# Side-chain substitutions in a minibinder against a metal-sensing transcriptional repressor

The target is a metal-sensing transcriptional repressor from an unclassified Mesorhizobium, possibly a single domain of it: MELSNNHRPFAEKGLIADLHATALKISQMTSRCMAEGELSEDALCVVSKLGQRANYAIEAIREAHQRD

The starting design is a 93-residue minibinder: SEEELEELAEAEEEAKEEGEELAEEAIEAKENGESMSEVLEEYREYLKEKQSQMSTAAWLIFQIFVHQKLLSKLVESGKLPVSSSQTFADALN

Folding the sequences together gives this model.
């Protein structure tokens, strides 16, 4: 089986990297907001988009695990 | 595995609960004239200890949701003002 990766889904590596970037971004934004005592409108928009990306990545990981 | 799927679900649920608790601590700190940043720093040291107890995916999910819930609750409570609009607070909830 030439292309099989021993039941490890290759797509999962890309999703983990995406989750890592998302976690780093929201953590940095949270630190900045707390230090400044306020949140800009642009930052709020980014937080919402980061949550949506995390939800898509989580669902993709759950679907990949269900196939195994 | 089934155990891995359960870990992801538990991480998401636990993160939401801890995010609400962290927000309550941060709100109390602000009301007492204390630093919300110090509350967050103390919590993040706990997160580092938690990292060794979870898979990488579960830990990342936990971090994302705890911070998102924290920010959502702080905006909702008025302790973290939004610089030009309050509409976004509704979107976070």

The site is mostly helical. Binder helix 3 lies along a largely nonpolar target surface that includes Leu19, Ala23, Ile26, Thr30, Val47, Ala54 and Ile58. Helix 1 reaches target Arg62 and His65, and helix 2 meets target Ser27, Ser31 and Met34. The binder loop after helix 3 follows the target loop from Gly37 to Ser40.

All structures and binding effects described here are computed, and none is measured. Each round makes substitutions in the incumbent, the best binder so far, and is judged against it.

## Round 1: L71F and L80E

Binder Leu71 rests against target Thr30 and Val47, while Leu80 covers target Cys33, Gly37, Glu38 and Leu39. The variant is much less likely to bind, by the model, and the starting design stays. No reliable complex emerges. A carboxylate in the partly nonpolar niche at position 80 may be costly, but its effect cannot be separated from the added bulk at 71.

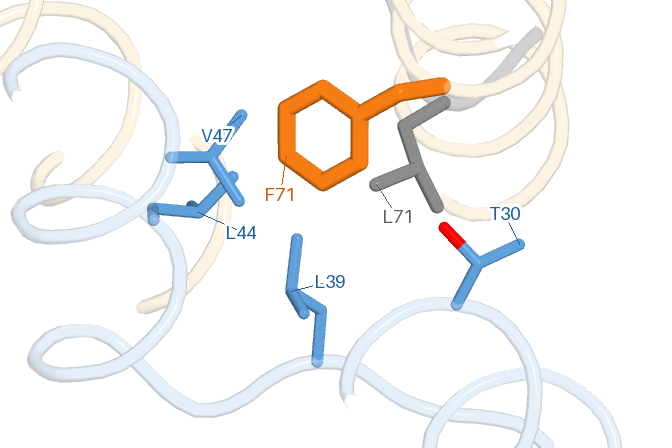
L71F, with the variant laid onto the earlier pose, shows the old side chain in gray, the new in orange, and target Thr30, Leu39, Leu44 and Val47 in blue. These views use one predicted model apiece and draw its polar contacts as dashes; the discussion ignores those that don't recur across predictions.

## Round 2: L71T and V82A

Binder Leu71 touches target Thr30 and Val47, and Val82 touches target Leu44. The pair is computed to be strongly unfavorable and is dropped. The model cannot place this binder with confidence. Both side chains shrink, so lost hydrophobic coverage is a plausible cause.

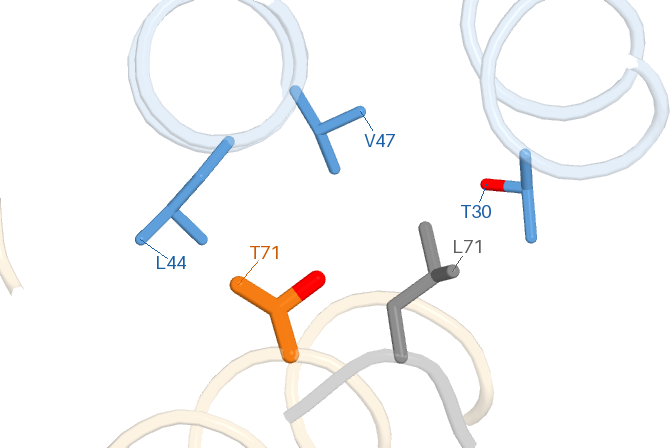
L71T is shown with target Thr30, Leu44 and Val47.

## Round 3: E4N, L5M, M36A and L71Q

Binder Glu4 hydrogen-bonds to target His65, and Leu5 lies against target Arg62 and His65. Met36 meets target Met34, and Leu71 meets target Thr30 and Val47. The model rates this variant far less likely to bind, leaving the incumbent in place. Its pose is again uncertain. Burying a polar amide at 71 could contribute, though any of the substitutions may matter.

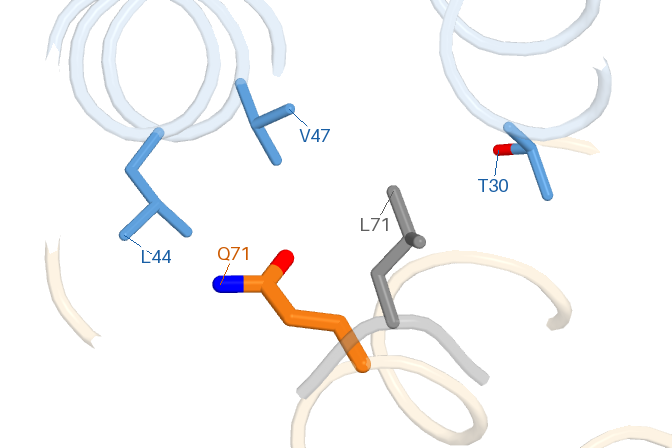
L71Q is laid onto the earlier pose beside target Thr30, Leu44 and Val47.

## Round 4: I64E

Binder Ile64, in helix 3, sits among target Thr22, Ala23 and Ala54. The variant is predicted to bind more weakly and is set aside. Glu64 touches target Ala54 and Ile58 but leaves Thr22 and Ala23. This uncharged patch probably offers little to repay stripping water from a carboxylate.

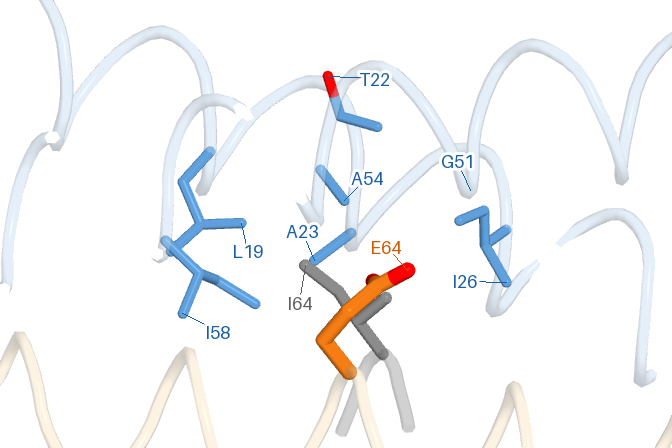
I64E appears among target Thr22, Ala23, Ala54 and Ile58.

## Round 5: R44K and F65L

Binder Arg44, in helix 2, hydrogen-bonds to target Ser27 and Ser31, and Phe65 leans on target Ile58. Tighter binding is predicted, and both substitutions enter the incumbent. Lys44 still bonds to both serines but loses the Ser27 backbone, while Leu65 only grazes Ile58. Elsewhere, binder Glu4 gains a salt bridge to target Arg8 and comes near target Asp68. The thinner local contacts do not explain the gain, and neither substitution can be credited alone.

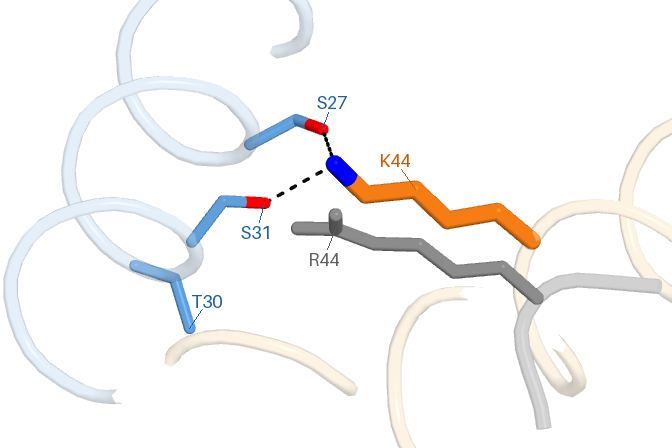
R44K is shown beside target Ser27, Thr30 and Ser31.

## Round 6: L60S and S84Y

Binder Leu60 contacts target Leu19 and His20, and Ser84 contacts target Glu41. Predicted binding hardly changes, so the incumbent stays. Ser60 retains only Leu19, and Tyr84 scarcely reaches Glu41. Binder Thr56 and Trp59 now meet target His20, perhaps compensating for the smaller side chain.

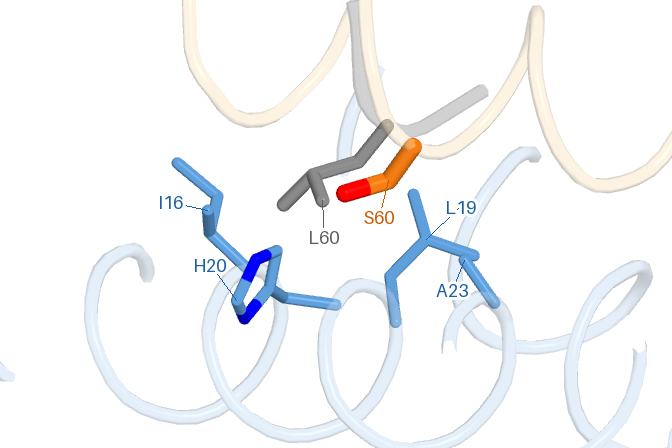
L60S faces target Ile16, Leu19, His20 and Ala23.

## Round 7: L8W and L65Y

Binder Leu8 touches target His65, and Leu65 brushes target Ile58. This variant is predicted to bind much more weakly and is discarded. Trp8 spreads across target Ile61, Arg62 and His65, while Tyr65 meets target Ile58 and hydrogen-bonds to Asn55. Binder Ser1 and Glu4 lose target His65. The larger rings may disturb how the helices sit, despite their added contacts.

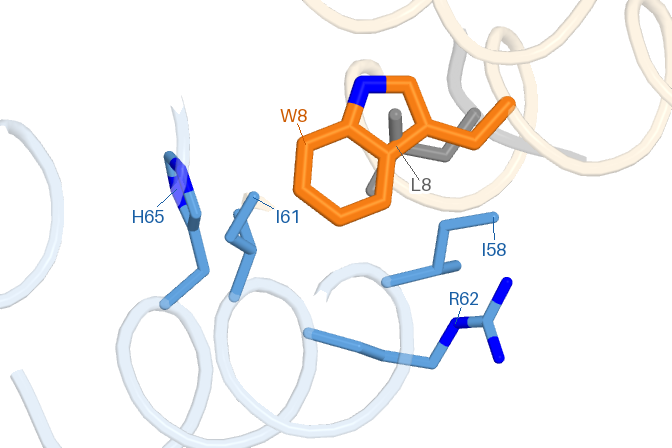
L8W is shown with target Ile58, Ile61, Arg62 and His65.

## Round 8: L60Y and L70T

Binder Leu60 lies on target Leu19 and His20, and Leu70 on target Met34. The pair is computed to be roughly neutral and is not kept. Tyr60 additionally reaches target Ile16 and Ala23, whereas Thr70 almost loses Met34. A gain and a loss may cancel, or both positions may simply be tolerant.

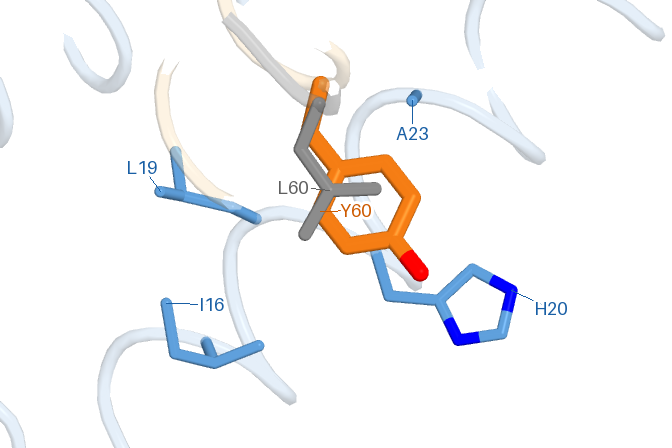
L60Y appears beside target Ile16, Leu19, His20 and Ala23.

## Round 9: L8V and A57L

Binder Leu8 meets target His65, and Ala57 lightly contacts target Ile16 and Ile61. By the model, binding is about as likely as before, and the incumbent holds. Val8 shifts to target Ile58 and Ile61, and Leu57 also settles on target Ile61. Binder Ser1 and Glu4 lose target His65, suggesting an even trade.

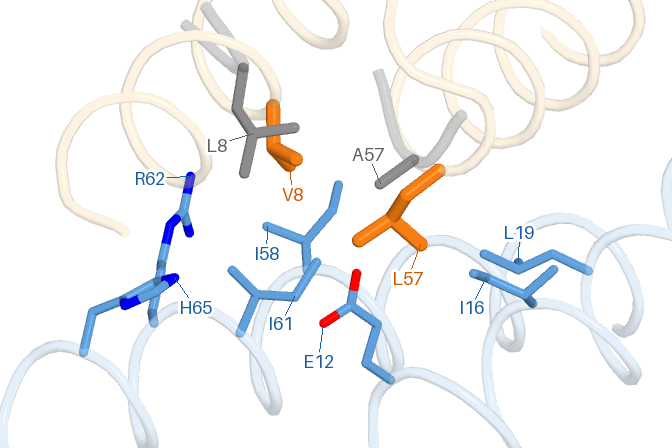
A57L and L8V are shown with target Ile16, Ile58, Ile61 and His65.

## Round 10: L5F and L70M

Binder Leu5 spans target Arg62, His65 and Gln66, while Leu70 touches target Met34. Predicted affinity stays about level, and neither substitution carries forward. Phe5 keeps only Arg62, and Met70 preserves the Met34 contact. Both positions seem to accept another hydrophobic shape.

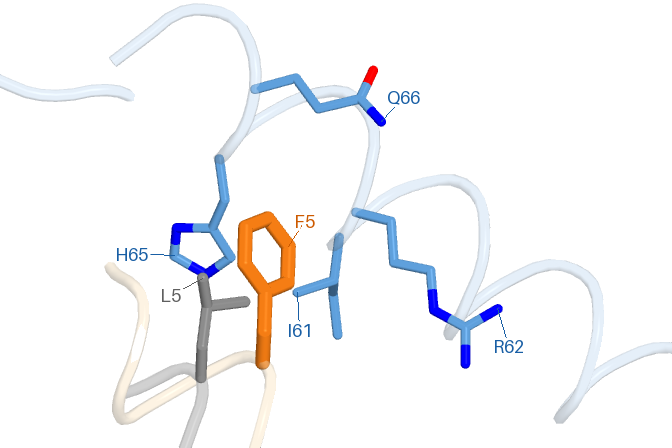
L5F sits near target Ile61, Arg62, His65 and Gln66.

## Round 11: E4L

Binder Glu4 forms a salt bridge with target Arg8 and touches His65, but also lies near the like charge of target Asp68. The variant is predicted to bind more tightly and becomes the incumbent. Binder Leu4, Leu5 and Leu8 now converge on target Ile61, giving up some contacts at target His65 and Gln66. This nonpolar cluster, with relief of the charge repulsion, probably outweighs the lost salt bridge.

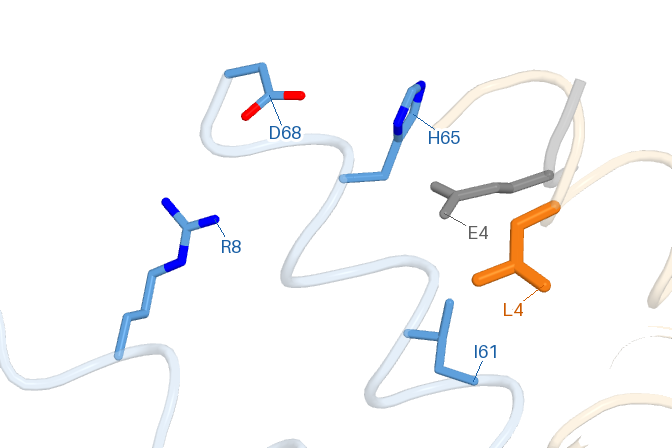
E4L is shown with target Arg8, Ile61, His65 and Asp68.

## Round 12: E41Y, I64Y, P81I and S83Y

Binder Glu41 has no persistent partner, and Ile64 nestles among target Thr22, Ala23, Ile26 and Ala54. Pro81 touches target Glu38. Backbone hydrogen bonds join Pro81 to target Leu39, and Ser83 to target Leu39 and Glu41. The set is computed to be highly unfavorable and is dropped.

Tyr41 remains unengaged, and Tyr64 trades target Ala23 for Gly51. Ile81 adds a backbone bond to target Gly37, and Tyr83 lies along target Glu38 to Ser40. The helix 1 leucines lose target Ile61. An oversized ring at 64 could be displacing the binder, although that substitution is not isolated.

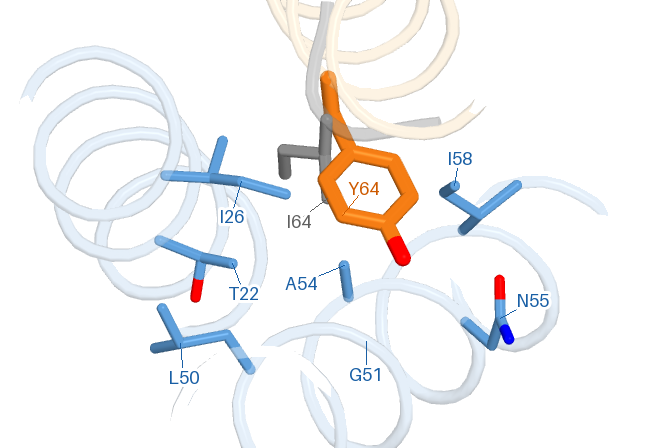
I64Y appears among target Thr22, Ile26, Gly51 and Ala54.

## Round 13: K79D

Binder Lys79, in the loop, makes no lasting contact with the target. The charge reversal leaves predicted binding essentially unchanged and is not adopted. Asp79 finds no partner either, which probably explains the indifference.

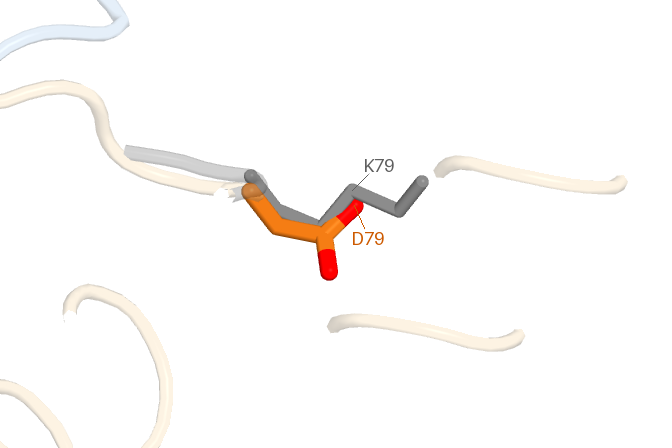
K79D is shown with no target residue near enough to draw.

## Round 14: K44Q and L71F

Binder Lys44 hydrogen-bonds to target Ser31, and Leu71 sits against target Thr30 and Val47. The model predicts weaker binding, so the incumbent remains. Gln44 loses the bond and only skims target Ser27. Phe71 leaves Thr30, keeps Val47 and reaches target Cys33, Leu39, Ala43 and Leu44, while binder Leu80 loses target Cys33 and Glu38. The missing bond, crowding of the loop by the ring, or both may be responsible.

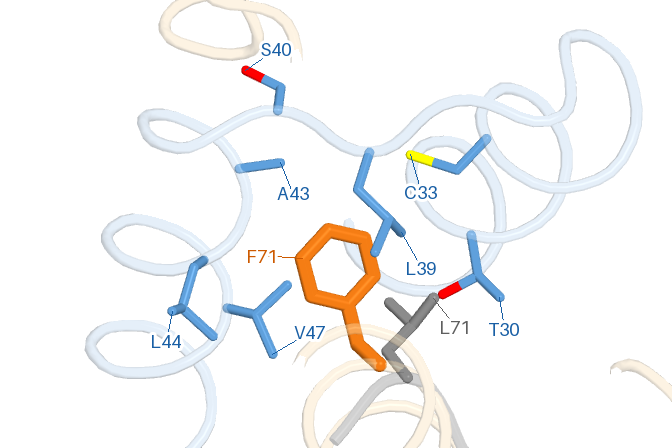
L71F is shown among target Thr30, Cys33, Leu39, Ala43, Leu44 and Val47.

## Round 15: A26M, Q63T, L80I and P81I

Binder Ala26 just reaches target Met34, and Gln63 just reaches target Ala23. Leu80 covers target Cys33 and Gly37 to Leu39, while Pro81 touches target Glu38 and bonds to the Leu39 backbone. The combination is computed to be favorable, and all four substitutions join the incumbent.

Met26 and Ile80 both engage target Met34, and Thr63 settles against target Ala23. Ile81 forms backbone bonds with target Gly37 as well as Leu39, consistent with its having the amide hydrogen that proline lacks. Closer nonpolar packing and better loop pairing may both help, but their shares are unknown.

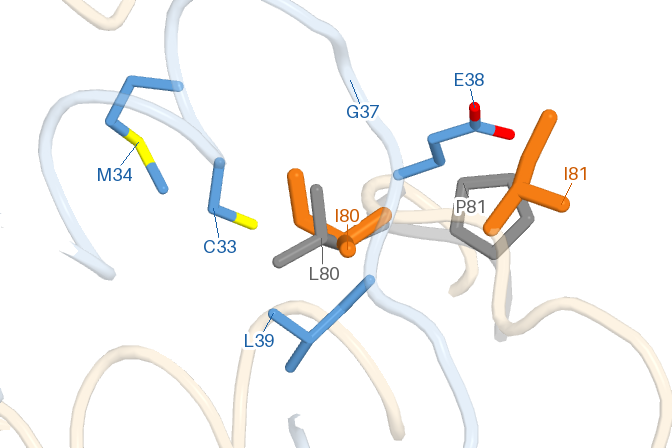
L80I and P81I lie beside target Cys33, Met34, Gly37, Glu38 and Leu39.

## Round 16: L65Y

Binder Leu65 rests on target Ala54. With tyrosine, the design is less likely to bind, by the model, so leucine stays. Tyr65 keeps Ala54 and hydrogen-bonds to the target backbone at Gly51 and Asn55, while binder Glu12 loses target Ile58. The new bonds may not repay the cost of fitting a ring here, an interpretation consistent with rounds 5 and 7.

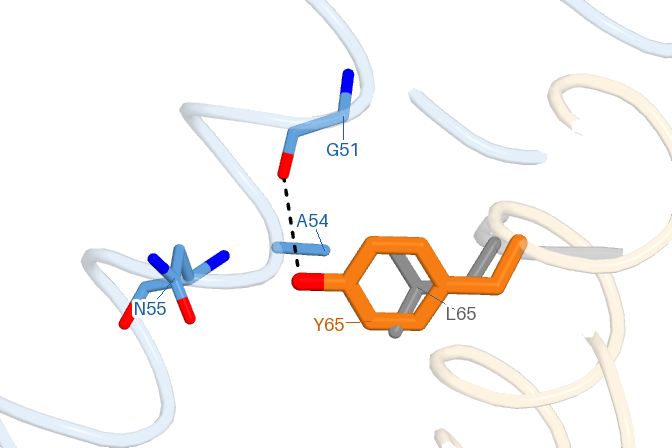
L65Y is shown with target Gly51, Ala54 and Asn55.

## Round 17: E2I and I80K

Binder Glu2 brushes target His65, and Ile80 fits against target Cys33, Met34, Gly37 and Glu38. Much weaker binding is predicted, and the incumbent stands. Ile2 remains marginal, while Lys80 makes no stable contact. Binder Met36 also loses target Met34, and Leu40 loses target Thr30. Vacating the niche at 80 is the likelier cause, though it is not tested separately.

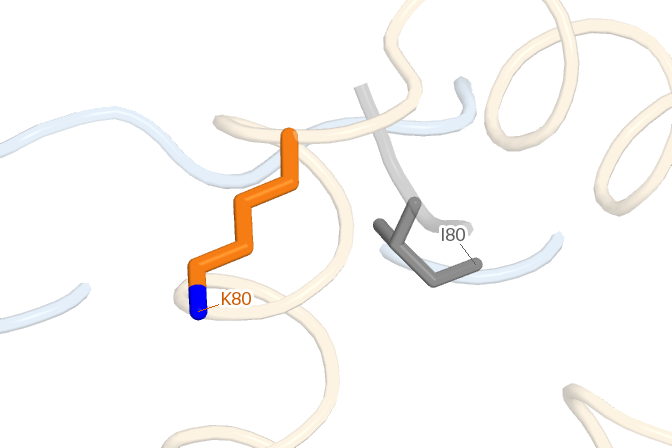
I80K is shown with the old binder laid onto the new pose and no target residue near enough to draw.

## Round 18: H67Q, L71V, K79Y and V82F

Binder His67 contacts target Ile26, Ser27 and Thr30, and Leu71 contacts target Thr30, Cys33 and Val47. Lys79 grazes target Gly37, and Val82 meets target Glu41 and Leu44. The model finds the variant far less likely to bind, and it is not kept. Without a dependable pose, contacts cannot explain the loss, though reshaping several central side chains at once plausibly spoils the fit.

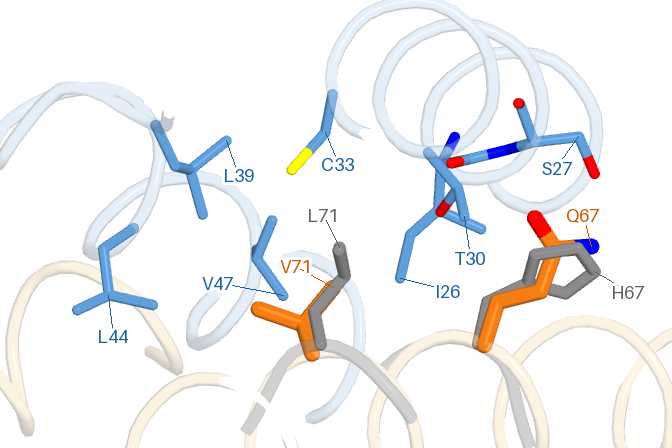
L71V and H67Q are laid onto the earlier pose near target Ile26, Ser27, Thr30, Cys33 and Val47.

## The resulting design

The best design is the round 15 incumbent, carrying E4L, A26M, R44K, Q63T, F65L, L80I and P81I. Its interface is modelled with confidence, and it is predicted to bind much more tightly than the starting design.

Its sequence is: SEELLEELAEAEEEAKEEGEELAEEMIEAKENGESMSEVLEEYKEYLKEKQSQMSTAAWLIFTILVHQKLLSKLVESGKIIVSSSQTFADALN

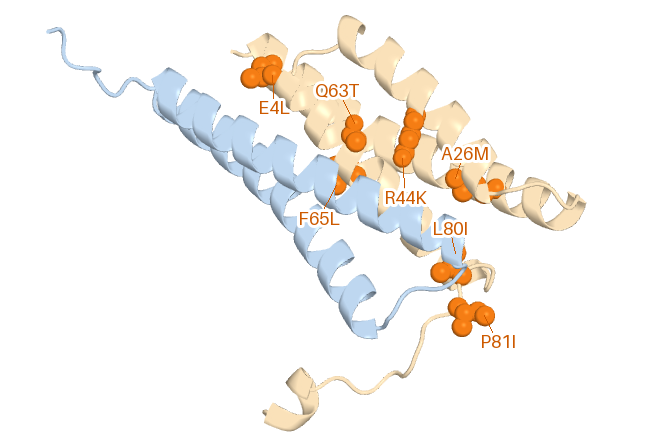
The whole complex shows the target in pale blue and the binder in pale orange, with side chains that differ from the start as orange spheres.

## What this target wants from a binder

The predictions favor a mainly aliphatic face on binder helix 3. Ile64 fits among target Leu19, Thr22, Ala23 and Ala54, Leu65 adjoins target Ala54, and Leu71 meets target Thr30, Cys33 and Val47. Between them, His67 covers target Ile26, Ser27 and Thr30. Every variant replacing Leu71 fares worse in the model, although each carries other substitutions too.

Around this core, the model favors leucine over glutamate at binder position 4, beside target Ile61. The favored combinations also supply Lys44 as a hydrogen-bond donor to target Ser31, nonpolar side chains at 26 and 80 around target Met34, and a loop backbone at 81 and 83 that pairs with the target loop. Binder positions 60, 70 and 79 appear more forgiving.

The predictions argue most directly against glutamate at 64 and tyrosine at 65. With less certainty, they discourage charge at 80, large rings at 8, 64 or 71, and smaller or polar residues at 71. At this site, a side chain that fits its niche tends to do better in the model than a larger one that merely adds contacts.